The target is acylphosphatase from an unclassified Bdellovibrionales bacterium.

Target sequence: MQCFKFVVSGRVQGVCFRASTVRFVTKTHLNIRGYVKNVSNGDVEVLAQGDSESLDVLHGWLKKGPPLAKVLSVKVVKIDSFCNYDDFKITY

Starting minibinder sequence: KASVEKIQRAINLFKEALRIFRKTGKVKLSIFSNSVVKEVAKEEGDEMLEAQLKLAKNAVMSGEEGRDFIEEAIENVINKLEELKKANQ

Folding the sequences together gives this model.
């Protein structure tokens, strides 16, 4: 189990990025815990704890996002501290 | 540019729709054809607002997107209208 923070930049807010991320994790049955939220600078932040394969799949999807999104970059930061989440949900 | 008052009326319509949606899970499709909403969209000519209205309408029509998606789509419309209102003040 690893924990990563993905910082998604571009035209990514106002396009249902958060709900689409949760739907993707759920519908693809990814073993992912954490959150997705809007950041005040216009980015979308995803904190994800899971196995390497699930995290790779999530990372690949974040590079594209939902149809109205225009993803310019996805910064990946490995988190070495404890992540204690029971589900994957939108956080505000 | 739409008047601040007209934009505020559109905001109020979507806020009420969001409140009802949170309680009942239902959104009346007629909100997307409401004359005030259509006038604001036309007068502002904002491409993102138009895209967000279409996305919200389609999500409500399909019923397959789930509650989180519909809620976010309506919130996005409200937030965009608030932004436009501030720009027009």
């Amino acid at each position: 189990m690893q924990c990563f923070k993905f910082v998604v930049s571009g035209r990514v807010q106002g396009v249902c990025f958060r709900a689409s991320t949760v739907r993707f994790v759920t519908k693809t049955h990814l073993n992912i815990r954490g959150y997705v939220k809007n950041v005040s600078n216009g980015d979308v932040e995803v904190l994800a704890q899971g196995d390497s394969e699930s995290l790779d799949v999530l990372h690949g999807w974040l590079k594209k996002g939902p149809p109205l999104a225009k993803v310019l970059s996805v910064k990946v930061v490995k988190i070495d501290s404890f992540c204690n989440y029971d589900d994957f949900k939108i956080t505000y | 540019k739409a008047s601040v008052e007209k934009i505020q009326r559109a905001i109020n319509l979507f806020k009420e729709a969001l409140r009802i949606f949170r309680k009942t899970g239902k959104v009346k499709l007629s909100i997307f054809s409401n004359s005030v909403v259509k006038e604001v969209a036309k007068e502002e000519g904002d491409e993102m607002l138009e895209a967000q209205l279409k996305l919200a309408k389609n999500a409500v029509m399909s019923g397959e997107e789930g509650r989180d998606f519909i809620e976010e789509a309506i919130e996005n419309v409200i937030n965009k209208l608030e932004e436009l209102k501030k720009a027009n003040q």

Every structure and outcome described here is a computed prediction, and none rests on a binding measurement.

The first variant makes two changes to the starting design, E65F/N76Q. The binder's E65 sits in a loop and forms a salt bridge with R23 of the target, while its N76, on helix 5, rests against the target's G14. Computed binding goes down sharply, so the starting design remains the template, the best design so far and the one on which the next change is made. F65 lies against R23, and Q76 contacts and hydrogen-bonds to the backbone of the target's G14, V15 and C16. These new contacts do not explain the loss, and with two changes made together, neither can be singled out.

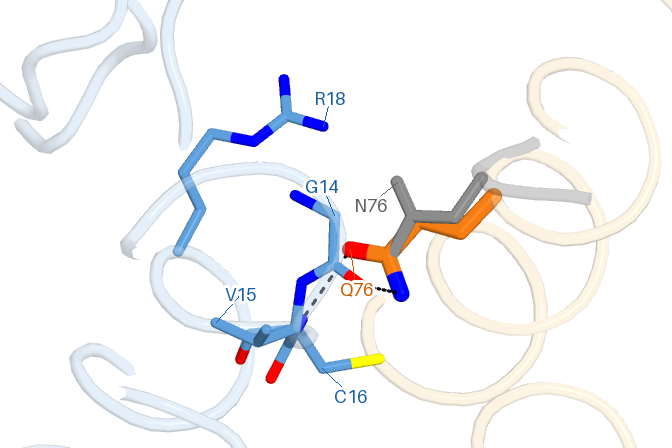
Close-up of N76Q near the target's G14, V15, C16 and R18, with the old side chain in gray, the new one in orange and target residues in blue. Here and below, any dashes link polar atoms that lie close in one sampled model; only those that persist from model to model count as bonds in the text.

E75M changes a helix 5 glutamate that only grazes R18 and Y92 of the target. This variant is expected to be a much weaker binder and is dropped. The methionine finds no lasting contact with the target. A likely reason for the loss is that a negative charge near R18 helps even without close contact, since electrostatic attraction reaches farther than packing does.

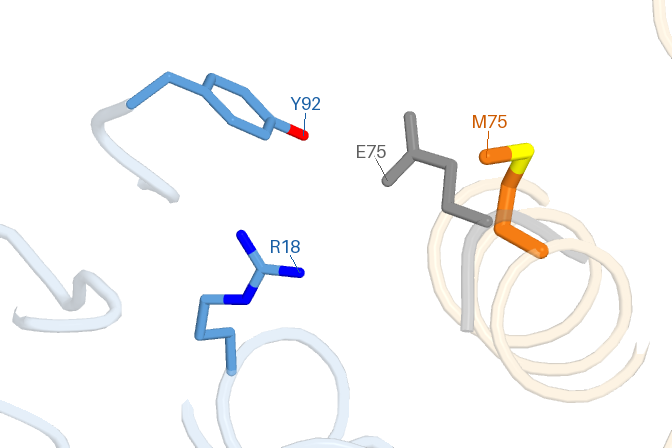
The E75M change, with R18 and Y92 of the target.

On helix 4 of the binder, M48 lies against R11, a strand residue of the target. With M48Y, computed binding falls steeply, and the template stays as it is. The variant has no reliably predicted placement on the target, so there are no new contacts to inspect. Methionine is flexible and can settle along the nonpolar stretch of an arginine side chain, whereas a broad, rigid ring may not fit the same space.

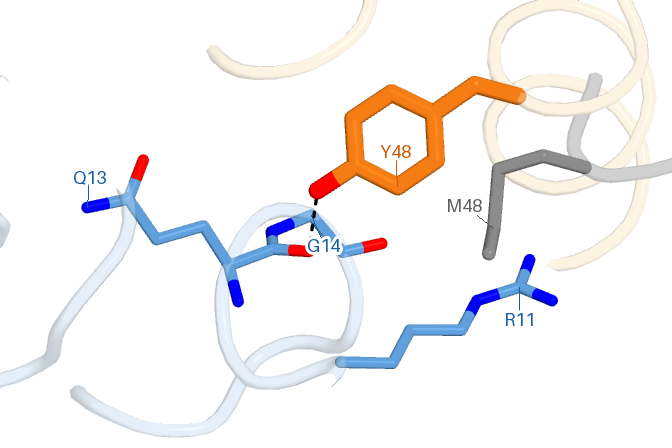
M48Y beside the target's R11, Q13 and G14.

M48S/D68V alters that same methionine, the partner of the target's R11, together with the binder's D68, which sits on helix 5 and touches the target's I90. The result is expected to be a far weaker binder, and both changes are discarded. Its position on the target is uncertain. Serine may be too short and polar to cover R11, and valine removes a charge and is less suited to a helix, but either change could be responsible.

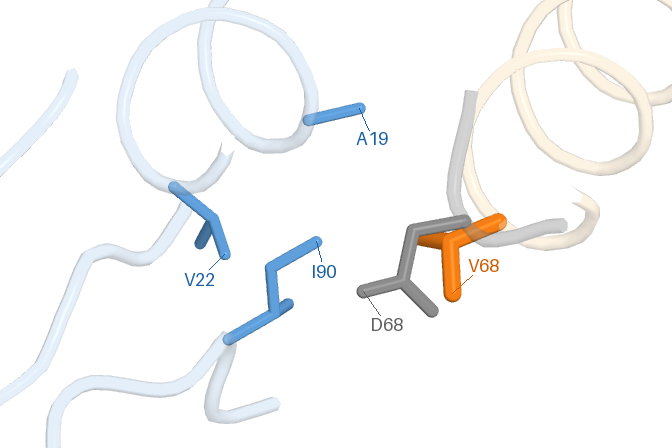
D68V, shown with A19, V22 and I90 of the target.

The next variant, E64Q, swaps an acid for its amide at a binder loop position that just brushes the target's R23. Computed binding is essentially unchanged, and the template keeps E64. The glutamine has no persistent contact with the target. The charge here seems to matter little, so lying near an arginine does not by itself make an acidic residue important.

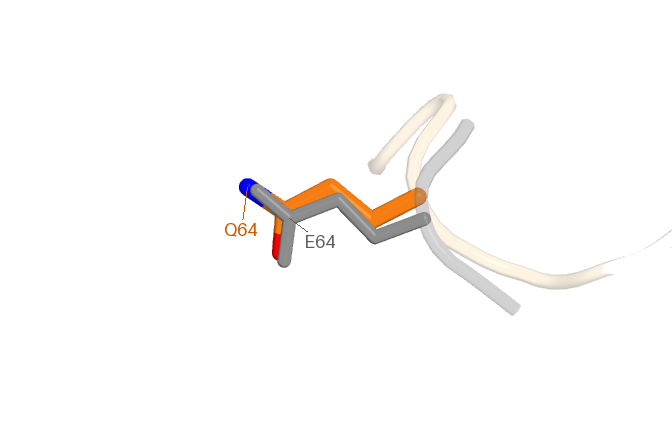
Close-up of E64Q, with no target residue near enough to be drawn.

M48I puts isoleucine in place of the helix 4 methionine that leans on the target's R11. Computed binding drops by a wide margin, and the change is not kept. No dependable binding arrangement emerges. Isoleucine is hydrophobic and similar in size to methionine, so shape is the more likely problem: it branches at the beta carbon, putting bulk next to the helix backbone and shortening its reach.

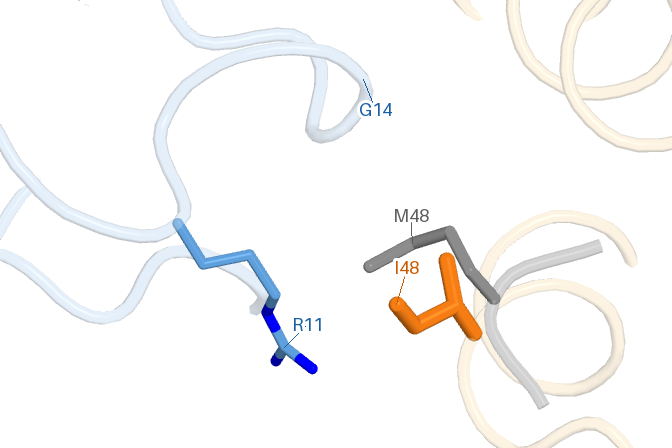
M48I with the target's R11 and G14.

E72L changes a helix 5 residue that is closely engaged with the target. The glutamate fits against the target's C16, R18 and A19, accepts hydrogen bonds from the backbone of F17 and A19, and forms a salt bridge with R18. A much weaker binder is expected, and E72 stays. The leucine variant cannot be placed on the target with any certainty. This part of the target, where a loop runs into a helix, presents backbone NH groups beside an arginine, an arrangement well suited to an anion. Leucine would probably cover those groups without satisfying them.

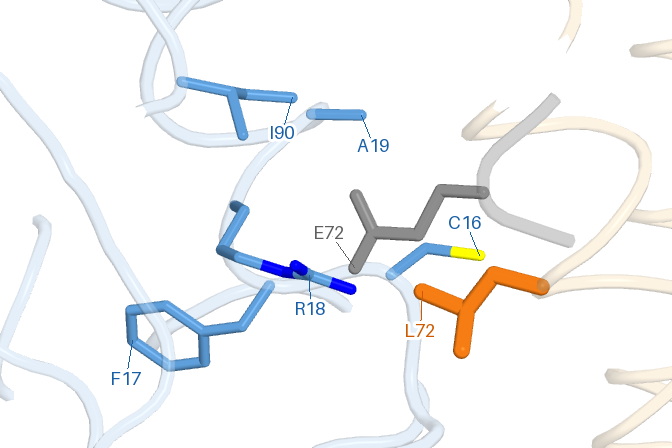
E72L among the target's C16, F17, R18, A19 and I90.

E72D keeps the charge at this position but shortens the side chain that reaches the target's R18 and the backbone of F17 and A19. Computed binding again goes down heavily, leaving the template unaltered. The prediction settles on no clear complex. Charge alone is evidently not enough, and with one methylene fewer, the carboxylate probably cannot reach its partners while the rest of helix 5 stays in place.

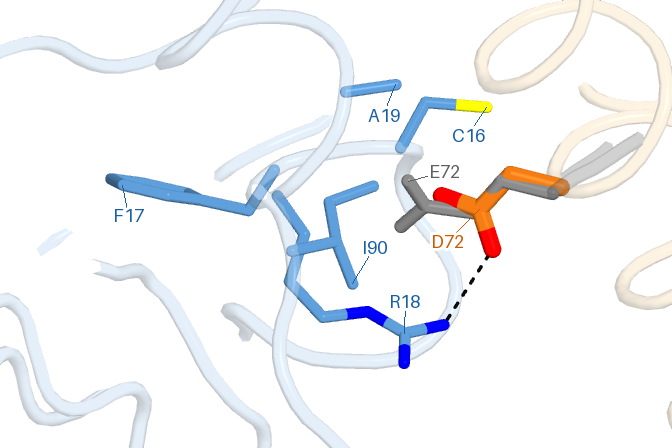
E72D with C16, F17, R18, A19 and I90 of the target.

D68E makes the opposite exchange, lengthening the binder's helix 5 aspartate that touches the target's I90. This variant is expected to be a weaker binder and is set aside. E68 still rests against I90, so the contacts offer no clear explanation. The longer side chain may simply cost more to hold in place without gaining a partner.

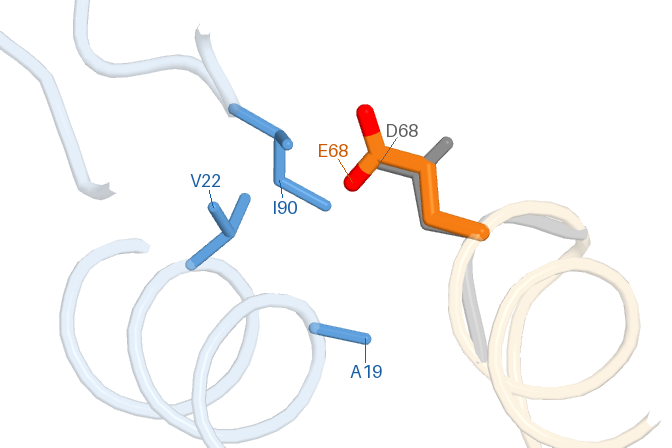
D68E near the target's A19, V22 and I90.

N76D gives a negative charge to the helix 5 residue that lies against the target's G14, with almost no change in shape. Computed binding goes up, and this variant becomes the template. D76 keeps the contact with G14 and adds hydrogen bonds to the backbone of the target's V15 and C16. Elsewhere, the binder's E75 now forms a salt bridge with the target's R18. A short carboxylate plausibly suits the NH groups of this loop and seats helix 5 more snugly. Q76 also reached this backbone in the first variant, so charge and length may matter more than the mere presence of hydrogen bonds.

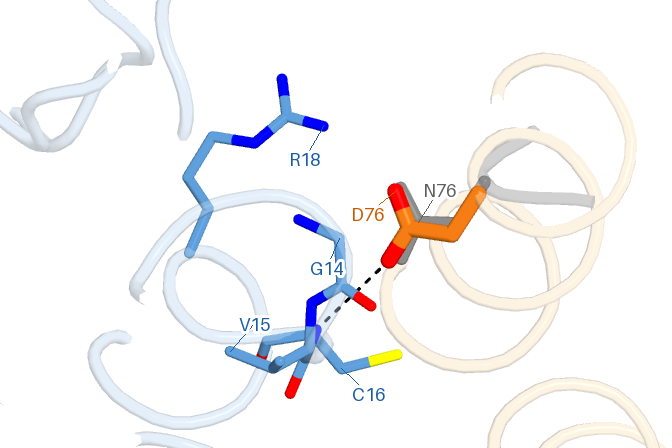
N76D beside the target's G14, V15, C16 and R18.

On the template that now carries D76, the next variant is M48L/E71D. The binder's M48 contacts the target's R11, while E71, on helix 5, has no regular partner on the target. The pair is expected to give a stronger binder, and both changes are carried forward. L48 lies against R11 as methionine did, and D71 remains out of steady contact. Leucine suits a helix and branches farther from the backbone than isoleucine, which may explain why it is accommodated. The contacts are much the same as before, however, and the gain cannot be assigned to either change alone.

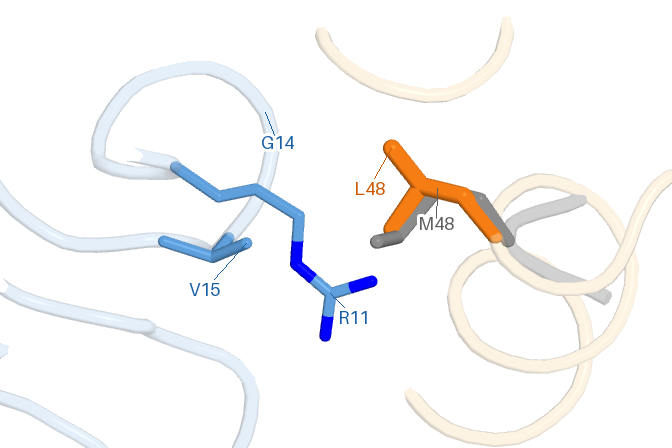
M48L with R11, G14 and V15 of the target.

E75P/D76K replaces two neighbors on helix 5. In the template, E75 pairs with the target's R18, and D76 touches G14 and hydrogen-bonds to the backbone of V15 and C16. Computed binding plunges, and neither change is retained. The variant has no trustworthy docked position. Proline tends to break a helix and cannot form the salt bridge, while lysine brings a positive charge to backbone NH groups that appear to prefer an acid. Either could account for the loss.

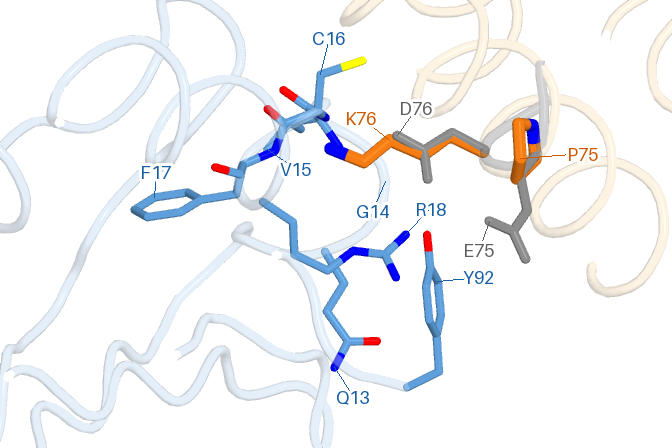
D76K and E75P laid onto the earlier design's pose, with target residues Q13 through R18 and Y92.

E47R/Q52K makes two changes on helix 4, where E47 forms a salt bridge with the target's R11 and Q52 hydrogen-bonds to the backbone of the target's G14. This variant is expected to be a far weaker binder, so the template stands. How it would sit on the target is unresolved. Arginine at 47 would face a like charge, and lysine at 52 may be a poor substitute for the glutamine amide, although their separate effects are unknown.

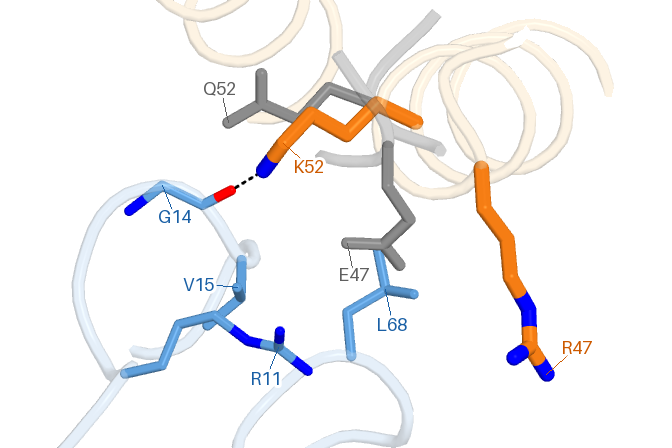
Q52K and E47R with the target's R11, G14, V15 and L68.

E65Y replaces the binder's loop glutamate, the salt-bridge partner of the target's R23, with tyrosine. Computed binding rises, and Y65 joins L48, D71 and D76 in the template. The tyrosine lies against R23. An aromatic ring can engage an arginine through stacking and cation–π attraction, which may be worth more than a salt bridge exposed to water. Phenylalanine also touched R23 in the first variant, but it came with N76Q and on an earlier template, so the comparison does not show whether the hydroxyl matters.

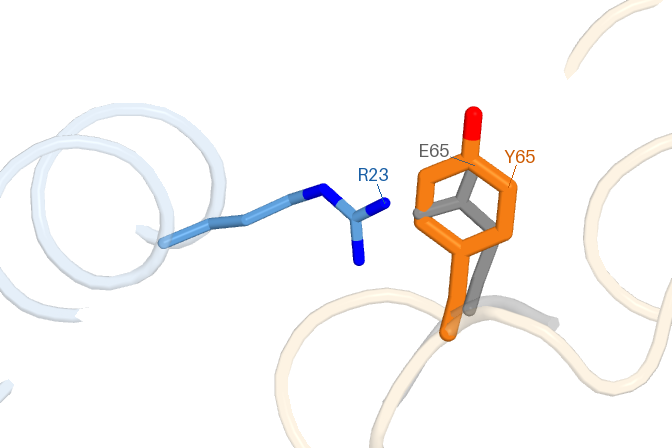
E65Y next to R23 of the target.

L48W brings the largest side chain to the helix 4 position where leucine meets the target's R11. The expected result is a much weaker binder, and L48 is retained. Tryptophan touches more of the target, reaching V15 and L68 as well as R11, yet the wider contact brings no benefit. Taken with M48Y, this suggests that a large ring crowds the site and disturbs the fit of the surrounding residues.

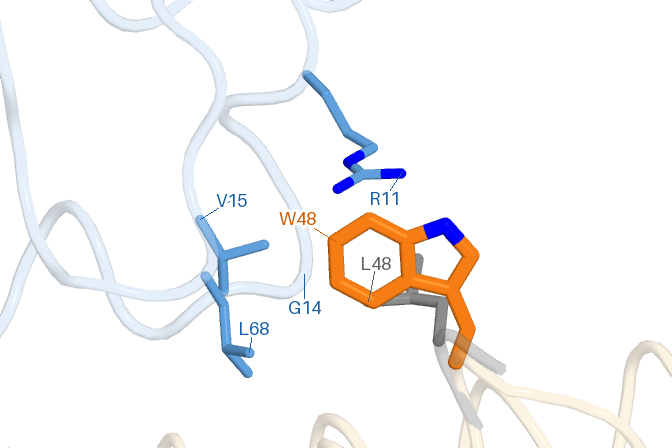
L48W with the target's R11, G14, V15 and L68.

F69E/E72M changes two residues on the same face of helix 5. F69 covers the target's C16 and A19. E72 contacts C16, R18 and A19, pairs with the charge of R18, and in this template hydrogen-bonds to the backbone of F17, R18 and A19. Computed binding goes far down, and the variant is discarded. No well-defined complex is predicted. The acid now sits over a nonpolar patch and a nonpolar side chain sits in the anion site, so both changes are plausible causes.

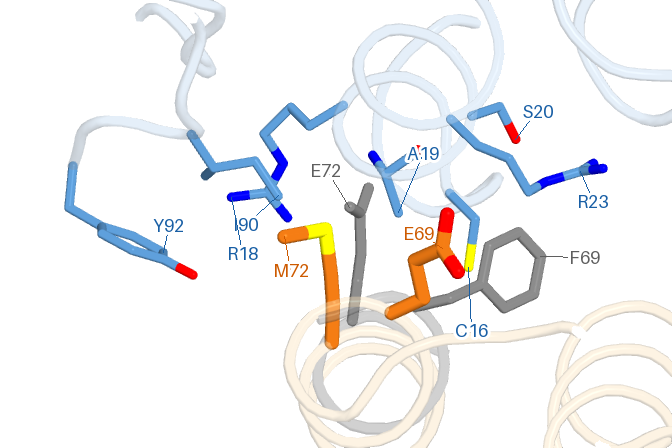
E72M and F69E near target residues including C16, R18, A19 and R23.

E72L is now tried on the current template, again replacing the glutamate that engages the target's R18 and the backbone from F17 to A19. It is expected to be a far weaker binder here too, and is not adopted. Once more, the binder's location is uncertain. The changes accumulated elsewhere apparently cannot make up for losing this carboxylate.

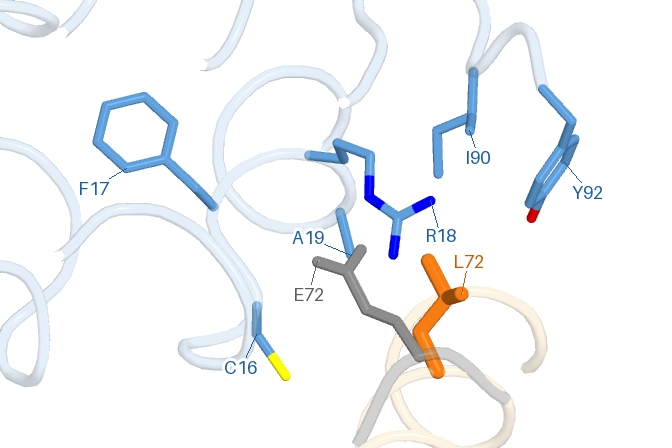
E72L with the target's C16 through A19, I90 and Y92.

A73R enlarges a helix 5 alanine that makes only slight contact with the target's C16. Computed binding declines steeply, so the alanine stays. The prediction gives no credible placement for this variant. There is probably too little room for arginine, which also adds positive charge between the binder's E72 and D76. A residue with little contact may still matter because it is small.

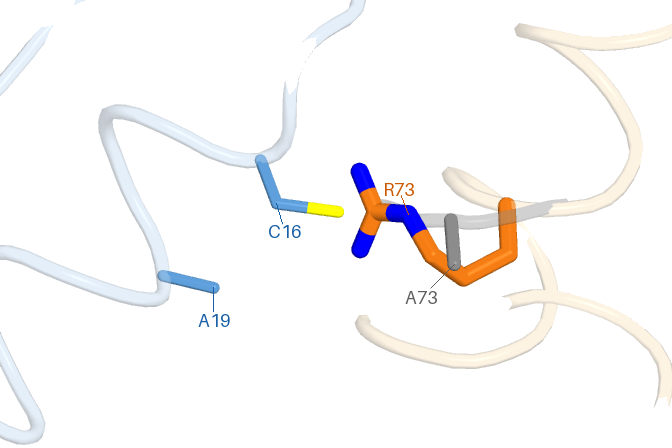
A73R beside C16 and A19 of the target.

E72K reverses the charge of the glutamate held by the target's R18 and the backbone of F17, R18 and A19. This variant is expected to be a much weaker binder, and the template is unchanged. It lacks a convincing bound arrangement. Lysine cannot accept the backbone hydrogen bonds and would likely be repelled by R18, consistent with a site that needs both the charge and the reach of glutamate.

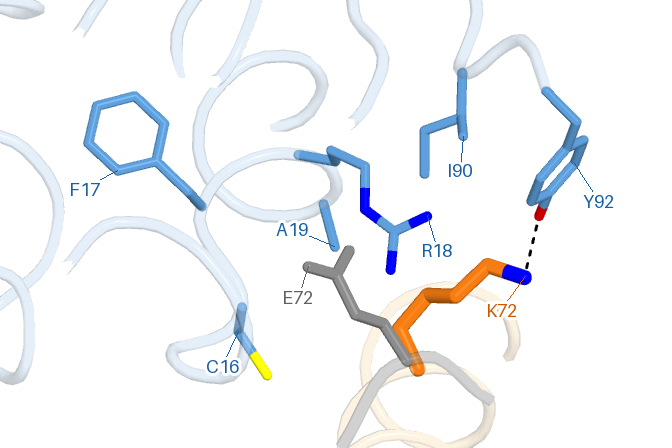
E72K shown with C16, F17, R18, A19, I90 and Y92 of the target.

The best design overall carries M48L/E65Y/E71D/N76D. It is expected to be a much stronger binder than the starting design, and its interface is predicted with confidence.

Final sequence: KASVEKIQRAINLFKEALRIFRKTGKVKLSIFSNSVVKEVAKEEGDELLEAQLKLAKNAVMSGEYGRDFIDEAIEDVINKLEELKKANQ

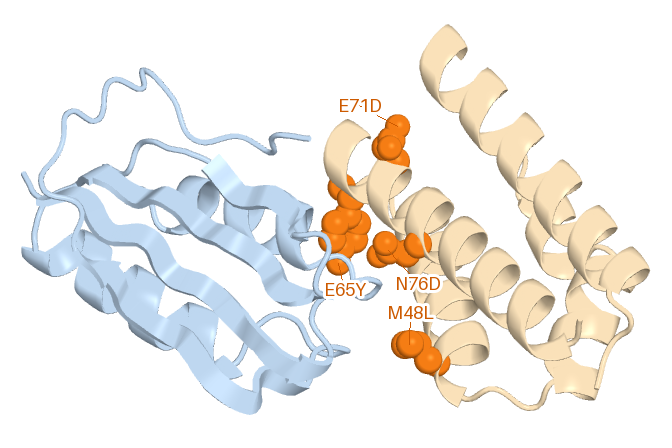
The final complex, with the target in pale blue, the binder in pale orange and the side chains that differ from the start as orange spheres.

Above all, the predictions favor a binder that presents carboxylates to the target's stretch from G14 to A19. Glutamate at binder position 72 reaches the backbone of F17, R18 and A19 and pairs with R18, and every replacement tried, even aspartate, sharply lowers computed binding. Aspartate at 76 meets the backbone of V15 and C16, and glutamate at 75 gives R18 another acidic partner.

Around these acids, the predictions favor close fit over bulk. Binder position 48 suits leucine or methionine against the target's R11, position 65 suits tyrosine against R23, and position 68 does better with aspartate than glutamate against I90. Position 73 does better with alanine than arginine. The binder's A51, L55 and F69 cover the nonpolar surface formed by the target's L68, C16 and A19, and its Q52 hydrogen-bonds to G14, though none of these is tested by a single change.

The predictions argue against aromatic or beta-branched residues at 48, against removing or shortening the acid at 72, and against losing the acid at 75. Every variant that adds positive charge to this face of the binder also has much lower computed binding, as might be anticipated opposite the target's R11, R18 and R23.